# Shaping a minibinder against a DUF424 domain-containing protein

The starting design is an 82-residue minibinder that lays its second and fourth helices, with their adjoining loops, across a largely β-stranded face of a DUF424 domain-containing protein.

Target sequence: MSDDGFIARTIRYEGNLMVNICDEELLGKTVKDGALEMHISADYFGGENVNSEEALELIRRSQIVNLAGTRIVERTLEAKLASPLAVKKINSTFFLMIYKFNG

Starting binder: GLEEEERLVKEIEELVDEGDPDKIKETASLMVEAMQKFFDKELLEEVIELAAEFKEKFPDNVDVRMVLIFLETQFDMFFPKN

Helix 2 runs past target F101, Y99 and M97. On helix 4, binder M66 and F70 meet target I64 and Y99, while binder M77 and F78 reach a hydrophobic patch that includes target M38, F45 and F95. All structures and binding outcomes here are computed predictions, with no measurements behind them.

## Helices 2 and 4 along the target's strands

The first variant combines Q36N and I69V, and is predicted to be neutral. The shorter asparagine loses a hydrogen bond to the backbone of target M97, while valine still reaches target Y13. New contacts from binder D63 may compensate. The starting sequence remains the working design.

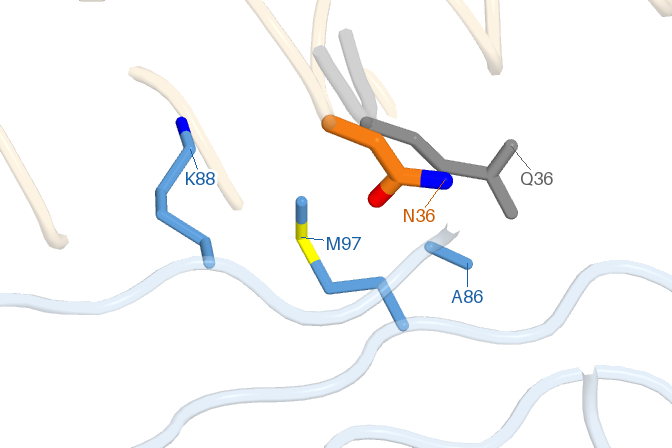
Q36N beside target A86, K88 and M97, with the old side chain gray, the new one orange and target residues blue. The close-ups each come from a single predicted structure, whose polar contacts are dashed; the text counts only contacts that most of the models share.

With A28L and V62Q, predicted binding is stronger. Leucine offers target F101 more nonpolar surface, and glutamine hydrogen-bonds to target N102, which valine only grazed. Binder D63 gains contacts as binder K25 loses its hydrogen bond. Either edit could be responsible, and both enter the working design.

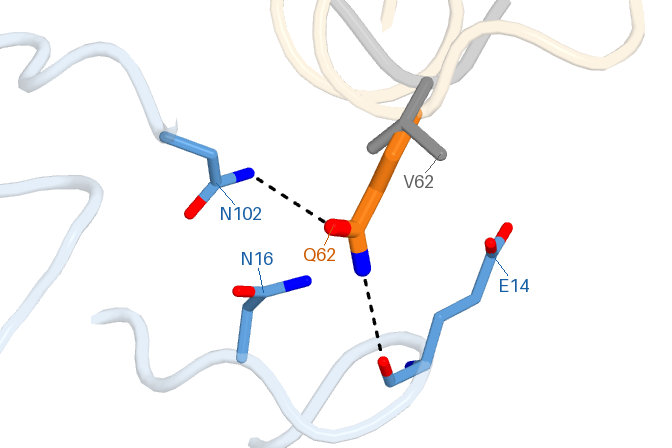
V62Q beside target E14, N16 and N102.

Combining F39W, Q62R and D63Y sends computed binding sharply down. Tryptophan adds contact with target I90, but arginine loses the bond to target N102, and tyrosine gives up aspartate's bonds to target Y99 and N102. The lost polar network probably outweighs the extra packing.

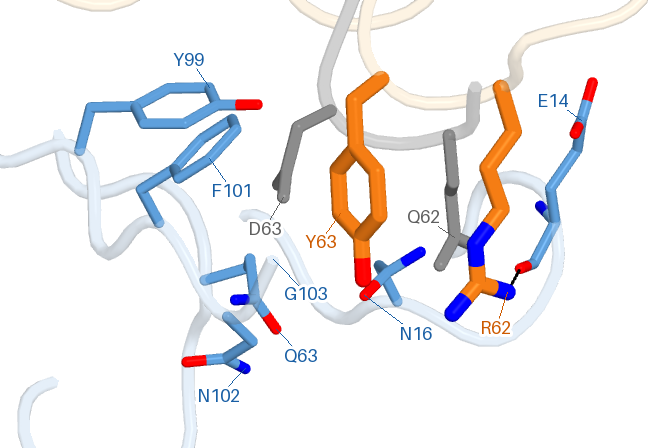
D63Y and Q62R near target E14, N16, Y99, F101 and N102.

## Helix 4 and the hydrophobic patch

M77I alone is predicted to be beneficial. Isoleucine trades methionine's contacts with target M38 and Y44 for target F95, and its backbone hydrogen-bonds to that of target H39. The compact, branched side chain may seat the helix end better for this pairing. The working design adopts it.

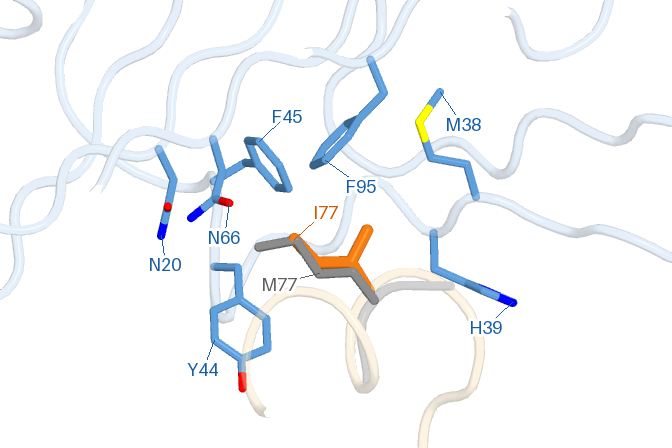
M77I among target M38, H39, Y44, F45 and F95.

The pair I69P and I77M makes predicted binding much weaker. Proline scarcely reaches target Y13, and restoring methionine forfeits the backbone bond to target H39. Lacking an amide hydrogen, proline may also strain helix 4.

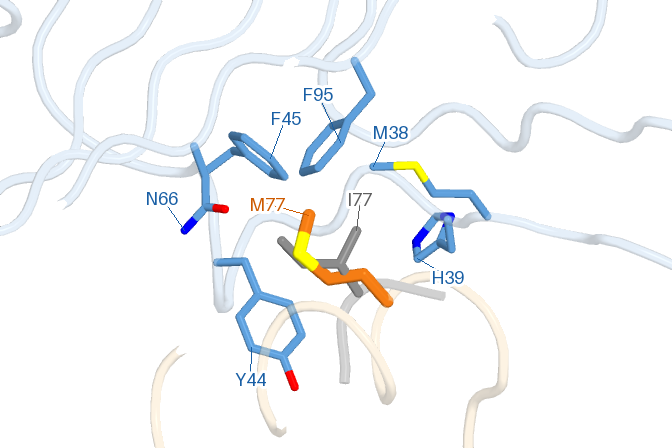
I77M near target M38, H39, Y44 and F95.

Computed binding falls steeply with D76T and F78A. Threonine stays against target Y44 but loses aspartate's hydrogen bond to it. Alanine cannot fill the space that phenylalanine occupied among target L36, M38, I90 and F95, a likely source of the loss.

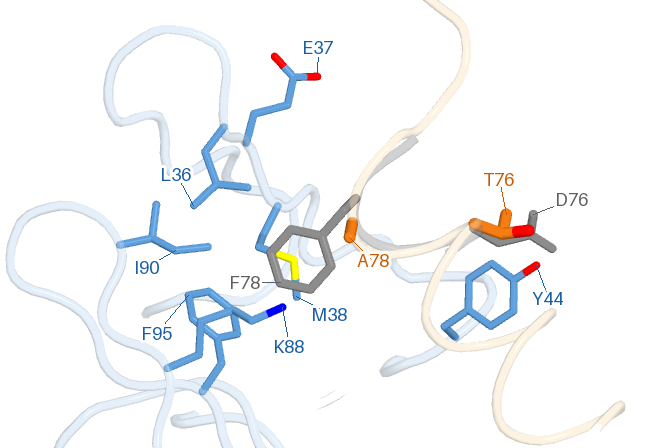
F78A and D76T with target L36, M38, Y44, I90 and F95.

A variant carrying Q62H and I77M is predicted to be deleterious. Histidine exchanges the bond to target N102 for bonds to target E14, N16 and Q63, while methionine again loses the pairing with target H39. Undoing M77I may be enough to explain the result.

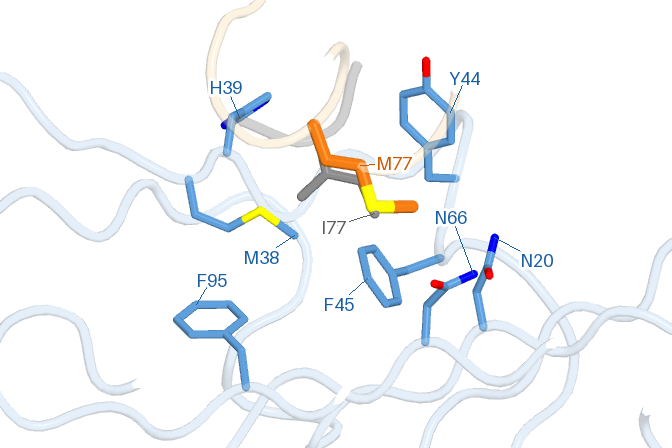
I77M alongside target H39, F45, N66 and F95.

V67I, F70P and F78A together give far weaker predicted binding. Isoleucine preserves contact with target Y99, whereas proline loses it and may distort the helix. Of the target residues that surrounded binder F78, alanine retains only M38.

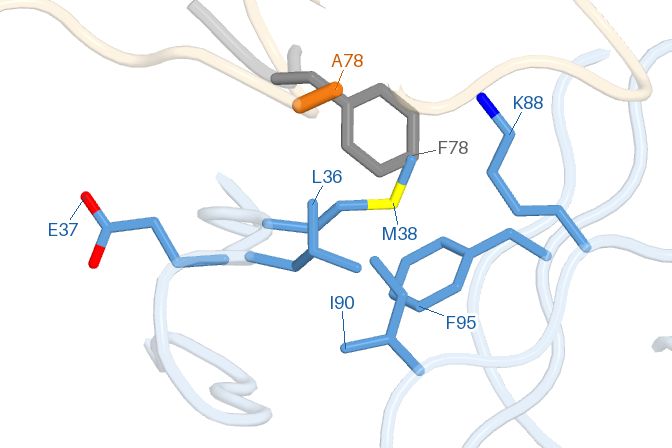
F78A facing target L36, M38, I90 and F95.

T73V leaves computed binding about level. Valine resembles threonine in shape and touches the same target residues, M18 and Y44, suggesting that the hydroxyl matters little. The working design keeps threonine.

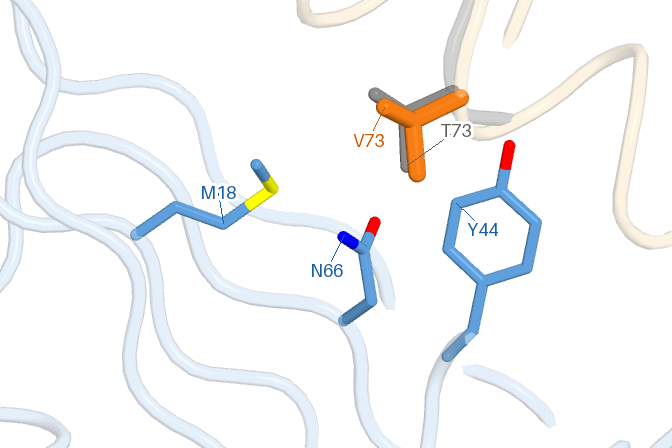
T73V beside target M18, Y44 and N66.

The single edit F78D is predicted to be strongly deleterious. Aspartate forms a salt bridge with target K88 but abandons target L36, I90 and F95. An ion pair apparently cannot replace a ring in these nonpolar surroundings, where stripping water from a charge is costly.

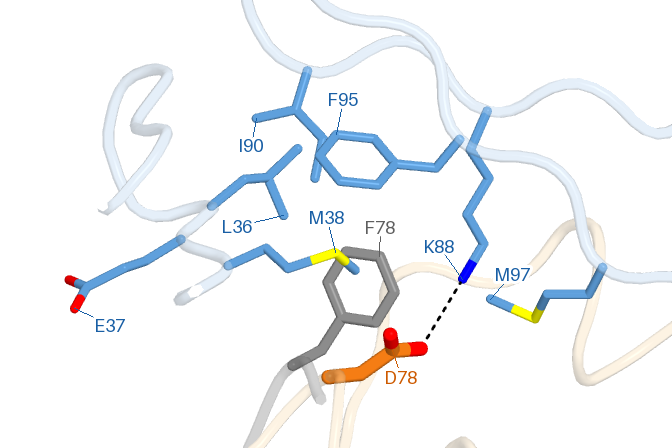
F78D among target L36, M38, K88, I90 and F95.

## Both helices and the rim of the interface

With Q62R and V67Y, computed binding drops a long way. Arginine again fails to hold target N102 and only brushes target E14 and N16. Tyrosine keeps valine's contact with target Y99, but its bulk may shift the binder, since binder S29 and F38 also lose interactions.

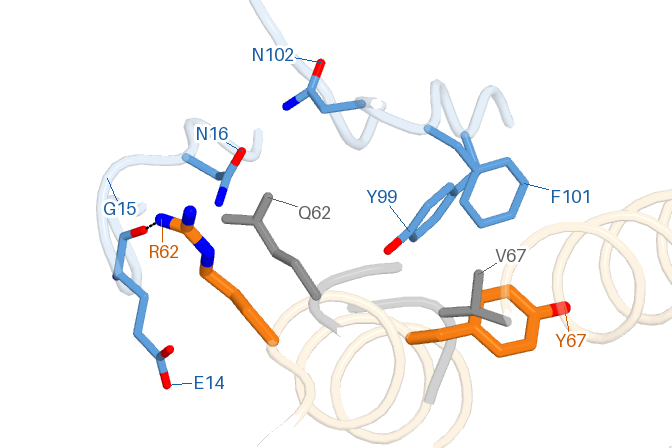
Q62R and V67Y near target E14, N16, Y99 and N102.

F39Y with F70Y is neutral in the prediction and is not retained. The ring at binder position 39 still meets target L36 and K88, and that at 70 still covers target I64, M97 and Y99. Both sites seem to accommodate a hydroxyl without profiting from it.

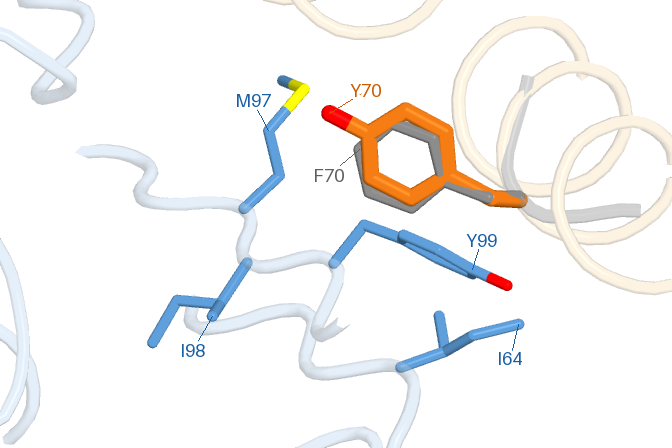
F70Y against target I64, M97 and Y99.

K25R makes little difference to predicted binding. Arginine lies against target F101 as lysine did, consistent with their similarly long, positively charged side chains. The working design is unchanged.

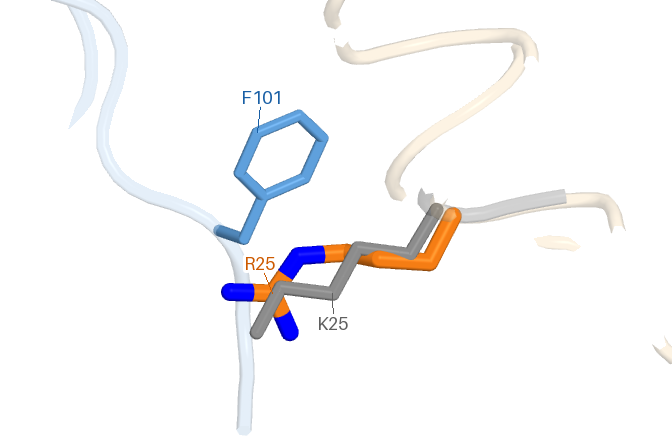
K25R next to target F101.

Introducing Q36D, F70D and T73E greatly weakens predicted binding. Binder D36 and E73 form salt bridges with target K88 and R9, respectively. However, the bond to the target M97 backbone disappears, as does the aromatic cover over target M97 and Y99. As with F78D, charge seems a poor substitute for nonpolar packing.

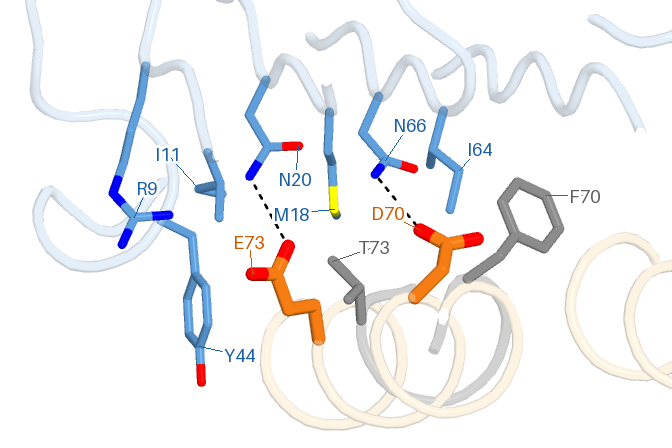
T73E and F70D with target R9, N20, Y44, I64 and N66.

Computed binding goes down with F38L, I77A and P80E. Leucine preserves the backbone bond to target K88, but glutamate largely loses proline's contact with target H39. Alanine touches target Y44 in place of F45, N66 and F95 and loses the backbone pairing, again suggesting that isoleucine's shape matters.

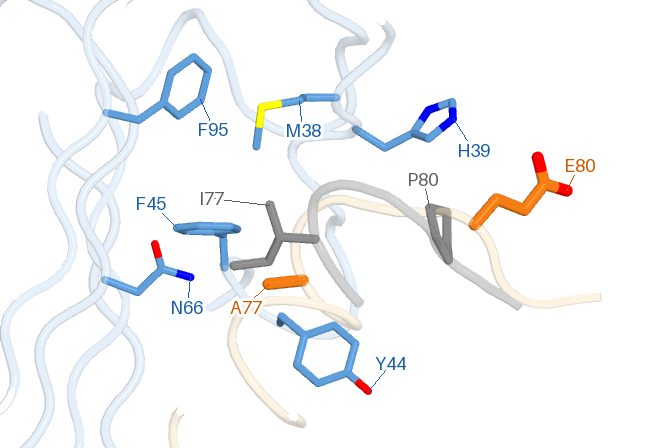
I77A and P80E near target H39, Y44, F45 and F95.

For Q36Y, T73I and D76M, predicted binding is weaker. Tyrosine moves the hydrogen bond from the backbone of target M97 to that of Y99. Isoleucine loses threonine's contact with target Y44, and methionine cannot replace aspartate's bond to it, so a looser hold on that ring may be the cost.

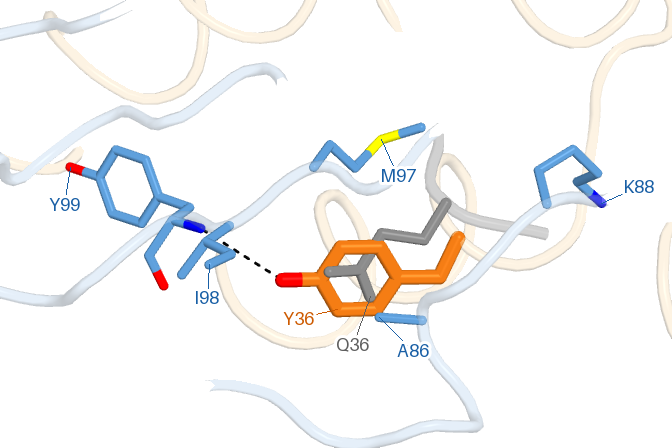
Q36Y beside target A86, M97 and Y99.

The combination Q36L, M66Q and F78L is predicted to be highly deleterious. Binder L36 cannot supply the bond to the target M97 backbone, and binder L78 falls short of target L36, M38 and I90. Binder Q66 gains hydrogen bonds but leaves target I64. The new polar contacts apparently do not repay these losses.

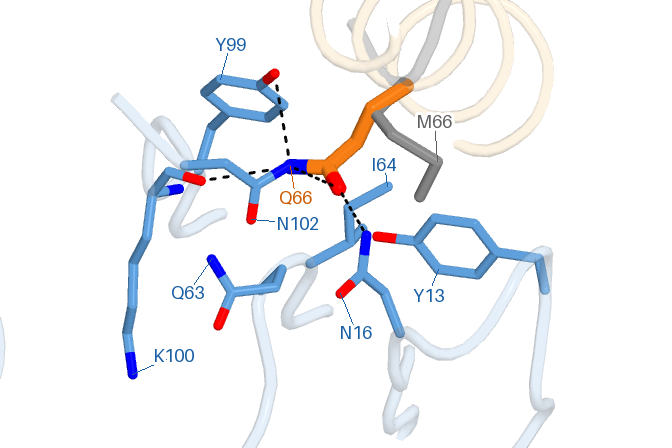
M66Q among target Y13, N16, I64, Y99 and N102.

After K25Y, computed binding is essentially unchanged. Tyrosine keeps contact with target F101 and extends to G103, while binder S29 loses its contact with target F101. The effects may cancel, and the edit is set aside.

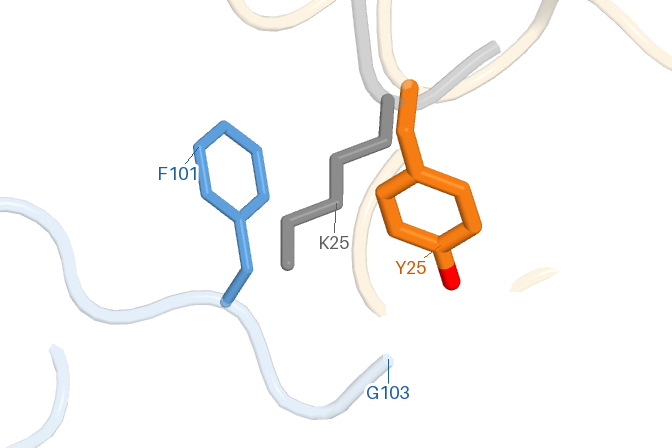
K25Y beside target F101 and G103.

With K25R, F39E and Q74S, computed binding goes up. Arginine stays against target F101, while glutamate leaves target L36 and K88 without finding a stable partner. Serine keeps glutamine's hydrogen bond to target N66 and its contact with M97, but no longer reaches target F95. These contacts do not explain the gain. K25R was neutral alone, which points toward the other edits or the combination. All three are carried forward.

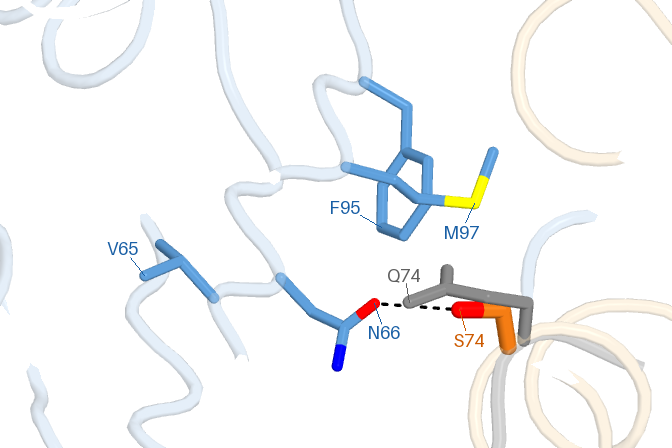
Q74S near target N66, F95 and M97.

## The interface as a whole

The best design carries K25R, A28L, F39E, V62Q, Q74S and M77I. Its interface is modelled with confidence, and its predicted binding is far stronger than that of the starting design.

Final binder: GLEEEERLVKEIEELVDEGDPDKIRETLSLMVEAMQKFEDKELLEEVIELAAEFKEKFPDNQDVRMVLIFLETSFDIFFPKN

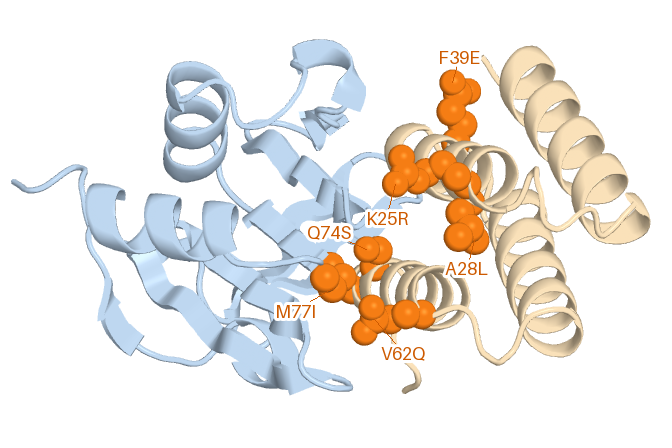
The final complex, with the target pale blue, the binder pale orange and side chains that differ from the start as orange spheres.

The predictions favor a binder whose fourth helix presents a closely fitted nonpolar face. The clearest evidence supports phenylalanine at binder position 78, among target L36, M38, I90 and F95, and isoleucine at 77, whose backbone pairs with target H39. Combined edits suggest, less directly, keeping methionine at binder position 66 and an aromatic ring at 70, over target I64 and Y99.

Around this core, the favored binder has leucine at 28 against target F101, with Q62, D63, S74 and D76 hydrogen-bonding to target N102, Y99, N66 and Y44, respectively. Binder position 25 accepts lysine, arginine or tyrosine, and 39 need not be aromatic. Variants with proline within helix 4, arginine at 62, aspartate at 70, or a small or charged residue at 78 all have much weaker predicted binding, even when they add salt bridges.